# Fitting an antibody to the surface of LscR

This site on LscR poses a mixed chemical problem: its helices and loops expose greasy side chains right beside charged and polar ones. A binder has to cover the former without stranding the latter away from water.

The target, LscR: MQTTGSHGMNEILDQLRKEFATPCPSLSAVRERYFSHLSNDRNLLRKINAGRIDLKVSRTGGSRQGHPFVYLHDLAKYLSAIVTNRAA

The starting antibody Fv: VH: QVHLVQSGAEVKKPGASVKVSCKASGYTKKFYLIHWVRQAPGQRLEWMGWILPPFNFIRYSQKFQDRVTITRDTSASTAYMELSSLRSEDTAVYYCALDDLADEYGGINIWGQGTMVTVSS VL: DIVMTQSPDSLAVSLGERATINCKSSQNLLSSKDQRNYLAWYQQKPGQPPKLLFYWASTRASGVPDRFSGSGSGTDFTLTISSLQAEDVAVYYCHQDLQTPQTFGGGTKVEIK

Here is the predicted structure of the unmutated complex.
């Protein structure tokens, strides 16, 4: 069991790989599991765009009209930062 | 809708151990802390530690780390706190409490009903 | 360890009058990382678990009546009940979660005069 250090990032990523069938789940799939207090994707995107949630969101075809998705390594980076910053 | 349900009251002799369970039901989010906090009769709340159950990360209060073990089951829906080498001063209500790590929330917003542990000879 | 000191230990207030509870931390609770005070307030009634009232010193938790307010920054914090109601009789605790171990104040018992 890891208690500190950079191994927390790898452990988070490994767990995420078990939970999602793809390295790049849709924003909706991520919201339902990790941001379920937000009722829809628009609310989540609003907070991300405002800088309240420091999560990188990607779009299919690299276009703002593309469907939003999240790479698991970006989600792991976000979650690791929360553990480091809030969990005294 | 979200509930933390703890195991029932325990009466123990000095030197024994107690293991209290805490089941999170109705909670689907995969990122949260379960804190363990105790309160002796008429006394302030005392933080013992936390676990991040989906990822099995654990932090202990230095005061308790030699006697407390916090664990979770493989489903991560239940957390456990085991306190060993019990003394009479360990008589207290033991709470588990959920800390929603969402960016817009702080504090410890959901508490279990408490588990009374009485240590007497 | 950050020591949390509450005053007064007990407070008797007439219905409809203002109750003021103070909390002082032995260390600055304002985090340089996010500019938030890692200070929370809880209400506890007999036989019940604590109920979160405020976090980050002044942010109201869901379902907390408007008569409650939290204020302060750094080391000095205040919980105010502008017009005391019968259901507000309880013990109130401040709590810091800036630094391990997390610590609570000694409590302030609020009663009706």
């Amino acid at each position: 069991m890891q208690t500190t250090g950079s191994h927390g990032m790898n452990e988070i990523l490994d767990q995420l790989r078990k939970e999602f069938a793809t390295p790049c789940p849709s924003l909706s799939a991520v919201r339902e599991r990790y941001f379920s207090h937000l009722s829809n994707d628009r609310n989540l995107l609003r907070k991300i765009n405002a800088g309240r949630i420091d999560l990188k969101v990607s779009r299919t075809g690299g276009s703002r009209q593309g469907h939003p998705f999240v790479y698991l390594h970006d989600l792991a980076k976000y979650l690791s930062a929360i553990v480091t910053n809030r969990a005294a | 809708q979200v509930h933390l349900v703890q195991s029932g009251a325990e009466v123990k002799k000095p030197g024994a151990s107690v293991k209290v369970s805490c089941k999170a039901s109705g909670y689907t989010k995969k990122f949260y802390l379960i804190h363990w906090v105790r309160q002796a009769p008429g006394q302030r709340l005392e933080w013992m530690g936390w676990i991040l159950p989906p990822f099995n990360f654990i932090r202990y209060s230095q005061k308790f780390q030699d006697r407390v073990t916090i664990t979770r089951d493989t489903s991560a829906s239940t957390a456990y706190m085991e306190l060993s080498s019990l003394r009479s001063e360990d008589t207290a209500v033991y709470y588990c409490a959920l800390d929603d790590l969402a960016d817009e929330y702080g504090g410890i917003n959901i508490w279990g009903q408490g588990t009374m542990v009485t240590v007497s000879s | 360890d950050i020591v949390m000191t509450q005053s007064p230990d007990s407070l008797a207030v007439s219905l409809g009058e203002r109750a003021t509870i103070n909390c002082k931390s032995s260390q600055n609770l304002l985090s340089s990382k996010d500019q938030r005070n890692y200070l929370a307030w809880y209400q506890q009634k007999p036989g019940q678990p604590p109920k979160l009232l405020f976090y980050w010193a002044s942010t109201r938790a869901s379902g907390v009546p408007d008569r409650f307010s939290g204020s302060g920054s750094g080391t000095d914090f205040t919980l105010t009940i502008s017009s005391l109601q019968a259901e507000d009789v309880a013990v109130y605790y401040c709590h810091q979660d800036l630094q391990t171990p997390q610590t609570f104040g000694g409590g302030t018992k609020v009663e009706i005069k």

Every structure and binding effect here is computed, and none is measured. H: and L: mark the antibody's heavy and light chains, and unprefixed residues belong to LscR. Numbering runs sequentially along each chain. Each mutant is built from, and compared with, the best design so far, called the incumbent.

## 1. H:R59W

Problem: H:Arg59, in CDR-H2, only grazes Ala87 and Ala88. What happens with tryptophan there?

Solution: Predicted affinity decreases sharply, and no reliable pose emerges. The rigid ring may not fit where a flexible, charged chain does.

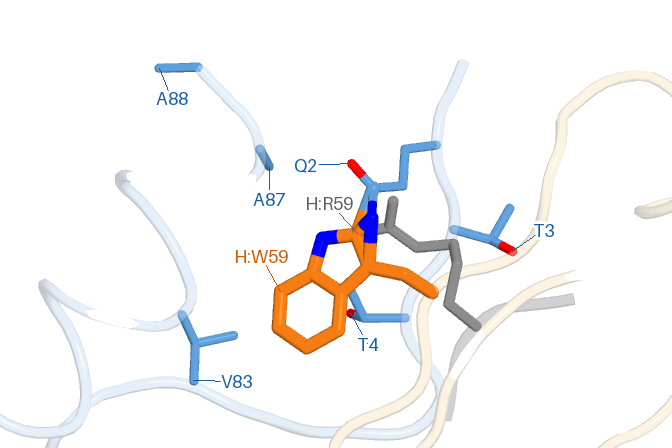
H:R59W near Val83, Ala87 and Ala88, with the old side chain gray, the new one orange and target residues blue. Each close-up shows one of several predicted models, with close polar atoms joined by dashes; the description keeps to bonds found in a majority of the models.

## 2. H:T28I, H:F31L and L:R36S

Problem: H:Thr28 brushes Glu32, Arg33 and Ser36, while H:Phe31 nestles against Tyr34, Leu79, Ile82 and Val83. L:Arg36 sits near the like-charged Arg52. How does replacing them together fare?

Solution: The mutant scores below the incumbent. The pose shifts, H:Leu31 retains only Leu79, and neither H:Ile28 nor L:Ser36 holds a steady contact. Lost hydrophobic coverage may outweigh any relief of repulsion, though the mutations cannot be judged separately.

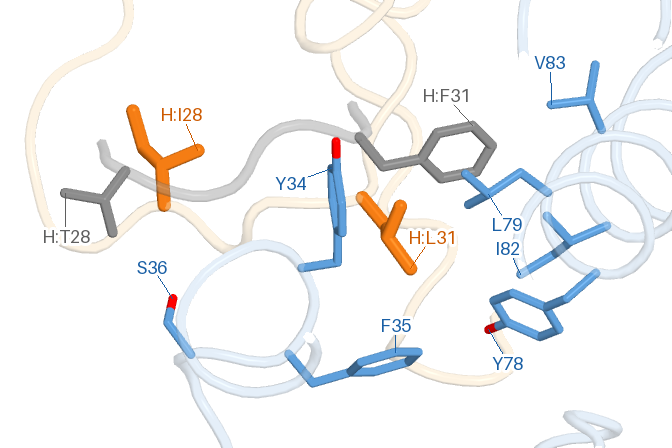
H:F31L and H:T28I with Tyr34, Leu79, Ile82 and Val83.

## 3. H:F55V

Problem: H:Phe55 lies against Ile12, Gln15 and Tyr34. Can valine stand in?

Solution: The mutation is predicted to be tolerated, without a gain, so the incumbent stays. In a shifted pose, H:Val55 meets Leu16, H:Pro54 reaches Tyr34, and H:Phe31 trades Val83 for Phe35 and Tyr78. This repacking probably compensates for the missing ring.

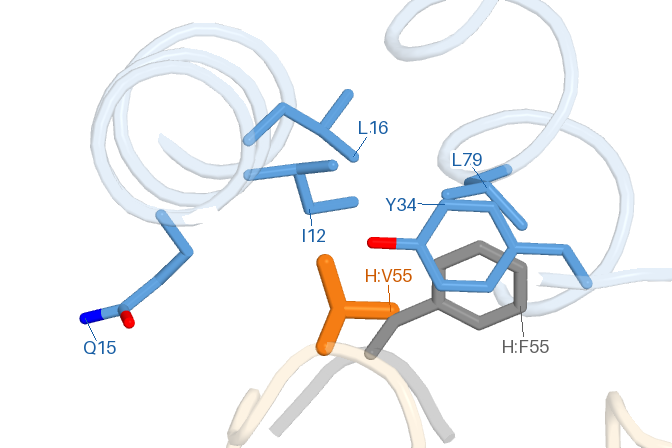
H:F55V near Ile12, Gln15, Leu16 and Tyr34, with the old binder laid onto the new pose.

## 4. H:L101D

Problem: H:Leu101, in CDR-H3, rests on Ile82 and Arg86. Does an acid suit this spot?

Solution: Predicted binding is weaker. H:Asp101 finds no lasting partner, not even Arg86. It likely sacrifices nonpolar contact without earning a salt bridge.

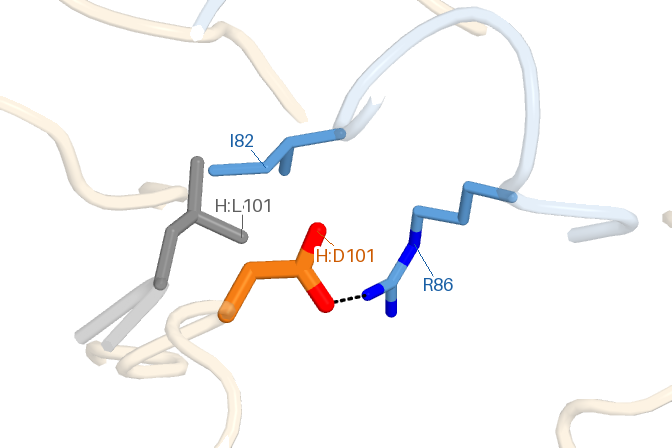
H:L101D beside Ile82 and Arg86.

## 5. H:F55L

Problem: What if leucine replaces H:Phe55 against Ile12, Gln15 and Tyr34?

Solution: This is predicted to be severely damaging, leaving no trustworthy pose. Since the smaller valine is tolerated, size alone cannot be the cause, and the contacts offer no explanation.

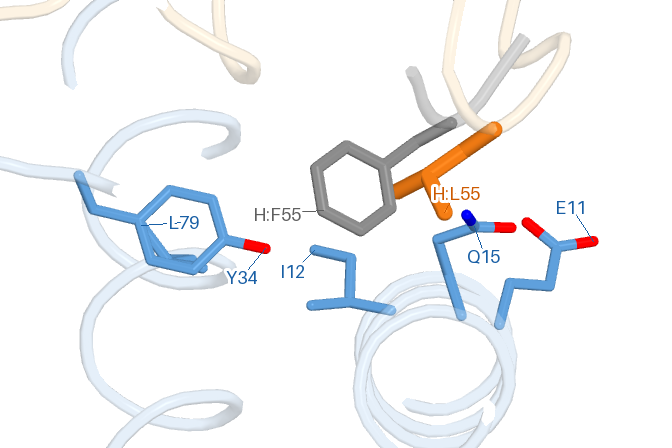
H:F55L with Ile12, Gln15 and Tyr34.

## 6. H:G107D

Problem: H:Gly107 has no consistent contact with LscR. What does aspartate do here?

Solution: Predicted affinity is essentially unchanged, and the incumbent stands. H:Asp107 merely skims Arg86, probably too loosely for the opposite charges to matter.

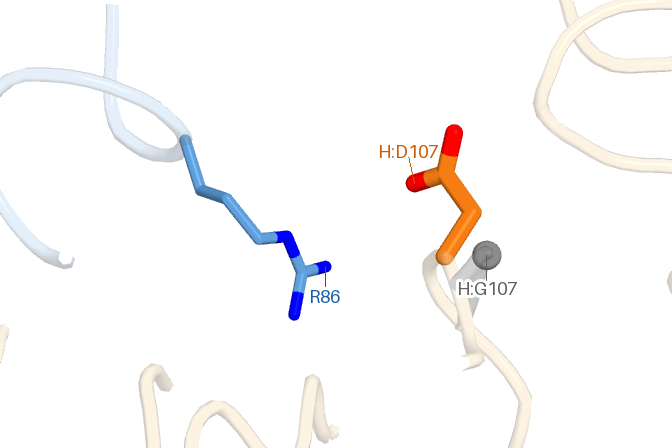
H:G107D near Arg86.

## 7. H:F31T

Problem: H:Phe31 spans Tyr34, Leu79, Ile82 and Val83. How does threonine compare?

Solution: Predicted affinity decreases. H:Thr31 keeps only Tyr34, although H:Trp50 picks up Val83 and H:Phe55 picks up Leu79. A short, polar side chain seems unable to cover this broad, greasy patch.

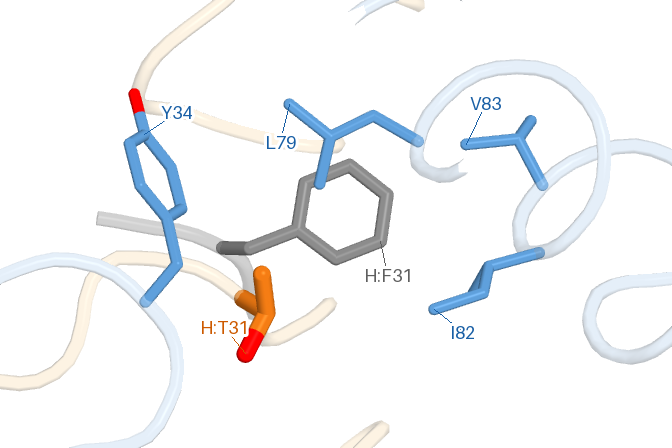
H:F31T against Tyr34, Leu79, Ile82 and Val83.

## 8. H:A102L

Problem: H:Ala102 touches His37. What follows from lengthening it to leucine?

Solution: The mutation is predicted to be advantageous, and the mutant becomes the incumbent. H:Leu102 reaches Tyr34, Tyr78, Leu79 and Ile82, and its backbone hydrogen-bonds to His37. The extra nonpolar burial apparently outweighs losing the H:Lys29 contact with Tyr34 and the backbone hydrogen bond between H:Lys30 and Arg33.

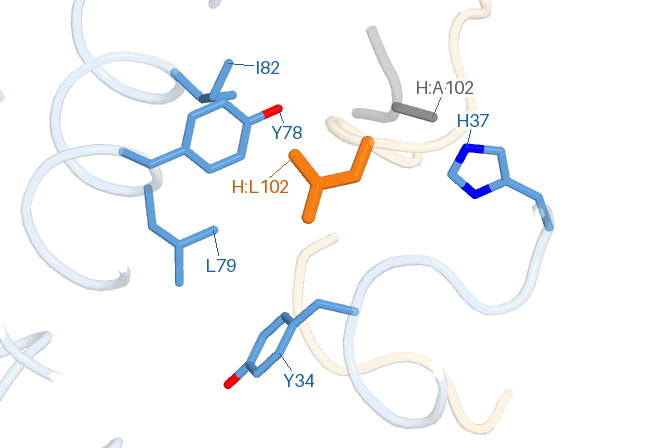
H:A102L among Tyr34, His37, Tyr78, Leu79 and Ile82.

## 9. L:K33Y

Problem: L:Lys33, in CDR-L1, hydrogen-bonds to Asn85. What does tyrosine make of this position?

Solution: Predicted binding is stronger, so L:K33Y joins H:A102L in the incumbent. The ring lies along Asn85 and Arg86, and H:Trp50 and L:Gln102 gain hydrogen bonds to the Ala88 backbone. H:Asp99 loses its salt bridge to Arg86, and H:Leu101 swaps Arg86 for Ala87. A neutral ring plausibly makes a better neighbor for arginine than another positive charge does.

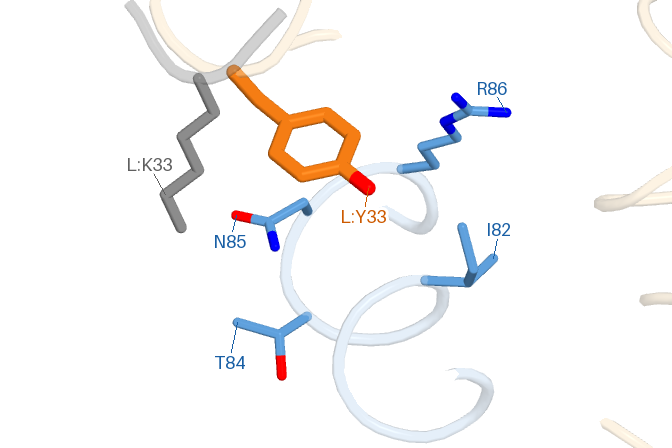
L:K33Y alongside Asn85 and Arg86.

## 10. H:P54H, H:L101W and L:Y33Q

Problem: H:Pro54 grazes Gln15, H:Leu101 contacts Ile82 and Ala87, and L:Tyr33 covers Asn85 and Arg86. What is the effect of changing them all?

Solution: The mutant scores far below the incumbent. H:His54 hydrogen-bonds to Glu19 and Tyr34, and H:Trp101 meets Ile82 and Arg86. However, L:Gln33 hardly reaches Asn85, and H:Leu102 loses Leu79 and its hydrogen bond to His37. Removing the tyrosine or crowding CDR-H3 could be responsible, but neither is isolated.

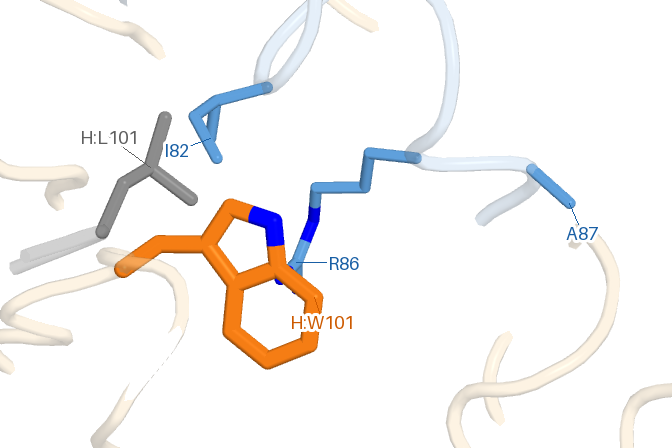
H:L101W with Ile82, Arg86 and Ala87.

## 11. H:K29R, H:P54L and H:L102A

Problem: H:Lys29 skims Arg33, Ser36 and His37, and H:Pro54 skims Gln15. H:Leu102 engages Tyr34, His37, Tyr78, Leu79 and Ile82. How does this combination, including a return to alanine, perform?

Solution: Predicted affinity increases, and all three mutations carry forward. H:Arg29 stays peripheral, while H:Leu54 settles against Gln15 and Tyr34. H:Ala102 touches His37 and hydrogen-bonds through its backbone to Arg86. H:Asp103 gains a salt bridge to Lys47, a hydrogen bond to His37 and contact with Ile53.

Leucine at H:102 helps in mutant 8, so its value may depend on its neighbors. Perhaps H:Leu54 takes over at Tyr34 while CDR-H3 resettles, but no single mutation can claim the credit.

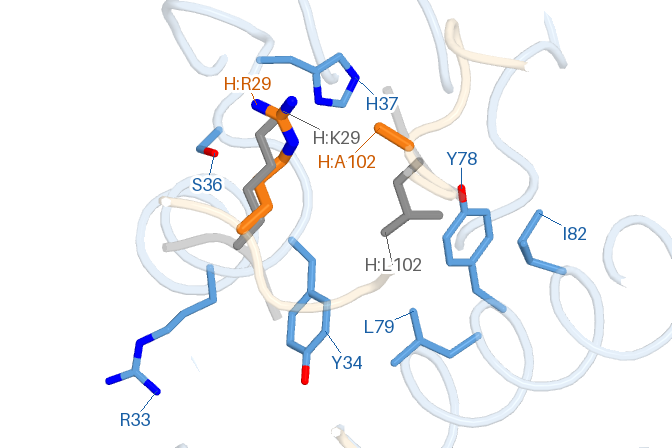
H:L102A and H:K29R near Tyr34, Ser36, His37 and Ile82.

## 12. H:L33E

Problem: H:Leu33, in CDR-H1, presses on Ala87. Can glutamate take its place?

Solution: Predicted binding is much weaker, with no dependable pose. Alanine's methyl group offers a carboxylate nothing, so the cost may come from burying an unpaired charge.

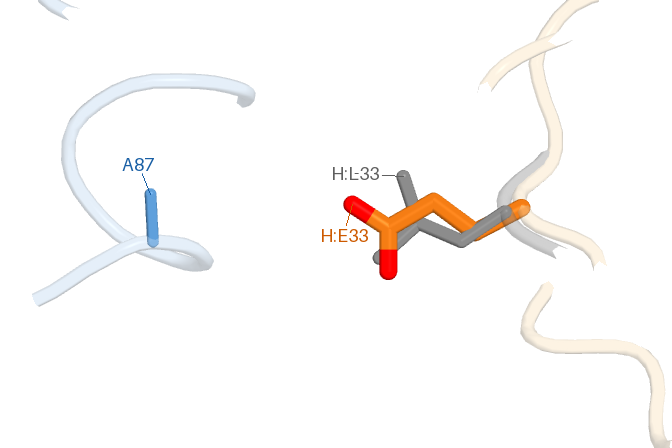
H:L33E next to Ala87.

## 13. L:Q99M

Problem: L:Gln99, in CDR-L3, lightly touches Ala88. Does methionine make a difference?

Solution: The mutant scores level with the incumbent and is not adopted. L:Tyr33 adds contact with Ile82, but L:Met99 still only brushes Ala88, suggesting that this position is too peripheral to matter much.

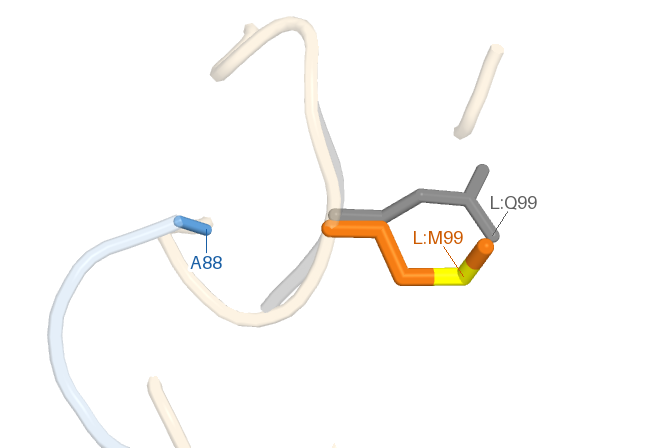
L:Q99M near Ala88.

## 14. L:T100P

Problem: L:Thr100 hydrogen-bonds to the Ala88 backbone. What happens with proline, which cannot donate such a bond?

Solution: The change is predicted to be tolerated, though without benefit, and threonine stays. L:Pro100 leans on Ala88 while H:Arg59 gains a hydrogen bond to that residue's backbone, which may offset the loss.

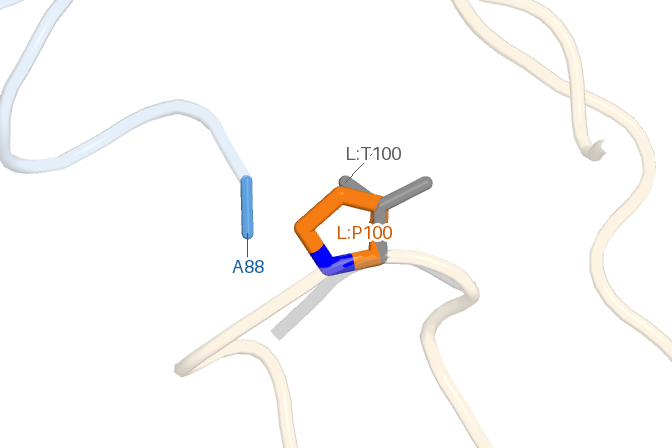
L:T100P beside Ala88.

## 15. H:F31G, H:L54M and H:D103K

Problem: H:Phe31 covers Tyr34, Leu79, Ile82 and Val83, and H:Leu54 meets Gln15 and Tyr34. H:Asp103 engages His37, Lys47 and Ile53. How do glycine, methionine and lysine fare in their places?

Solution: Predicted affinity decreases steeply, and the pose becomes uncertain. Stripping away the ring and putting a positive charge near Lys47 are both plausible causes, though their shares are unknown.

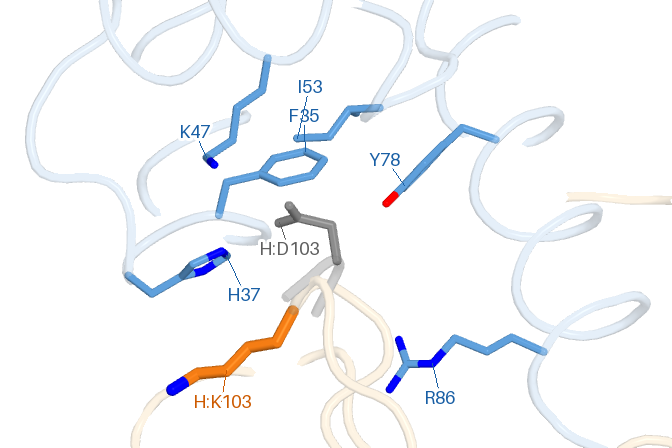
H:D103K near His37, Lys47 and Ile53.

## 16. H:F31R

Problem: Can arginine do the job of H:Phe31 on Tyr34, Leu79, Ile82 and Val83?

Solution: The mutation is predicted to be highly damaging, and no convincing pose is found. Arginine has the length, but its charge is probably unwelcome on this hydrophobic patch.

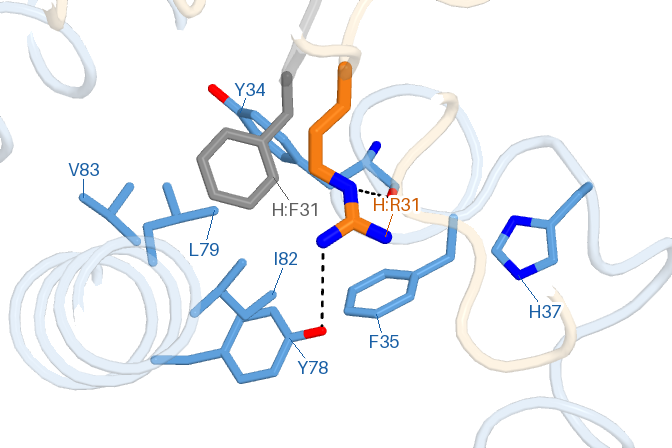
H:F31R with Tyr34, Leu79, Ile82 and Val83.

## What LscR wants from a binder

The best design is mutant 11, which differs from the start by H:K29R, H:P54L and L:K33Y. Its modelled interface is confident, and its predicted binding is far stronger than the starting antibody's.

Its sequence: VH: QVHLVQSGAEVKKPGASVKVSCKASGYTRKFYLIHWVRQAPGQRLEWMGWILPLFNFIRYSQKFQDRVTITRDTSASTAYMELSSLRSEDTAVYYCALDDLADEYGGINIWGQGTMVTVSS VL: DIVMTQSPDSLAVSLGERATINCKSSQNLLSSYDQRNYLAWYQQKPGQPPKLLFYWASTRASGVPDRFSGSGSGTDFTLTISSLQAEDVAVYYCHQDLQTPQTFGGGTKVEIK

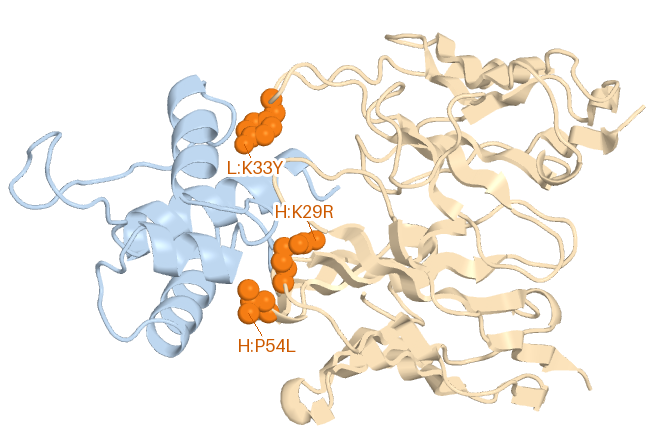
The final complex, with LscR pale blue, the antibody pale orange and side chains that differ from the start as orange spheres.

The predictions favor a hydrophobic center, with phenylalanine at H:31 covering Tyr34, Leu79, Ile82 and Val83. Every mutant that replaces it fares worse. H:Leu54, H:Phe55 and H:Phe57 extend the nonpolar cover across Gln15 and Ile12, while H:Leu101 meets Ile82 and H:Leu33 meets Ala87. At H:102, either leucine or alanine can serve, apparently depending on the surroundings.

Around that center, the favored design sets an aromatic ring at L:33 against Asn85 and Arg86, and the acids H:Asp103 and H:Glu104 opposite Lys47. H:Trp50, H:Arg59, L:Thr100 and L:Gln102 hydrogen-bond to the backbone of the target's tail. H:107, L:99 and L:100 each accept the substitution tried.

The predictions argue against tryptophan at H:59 and leucine at H:55. Above all, they disfavor putting charge in place of the nonpolar side chains at H:31, H:33 and H:101, even when an opposite charge lies close by.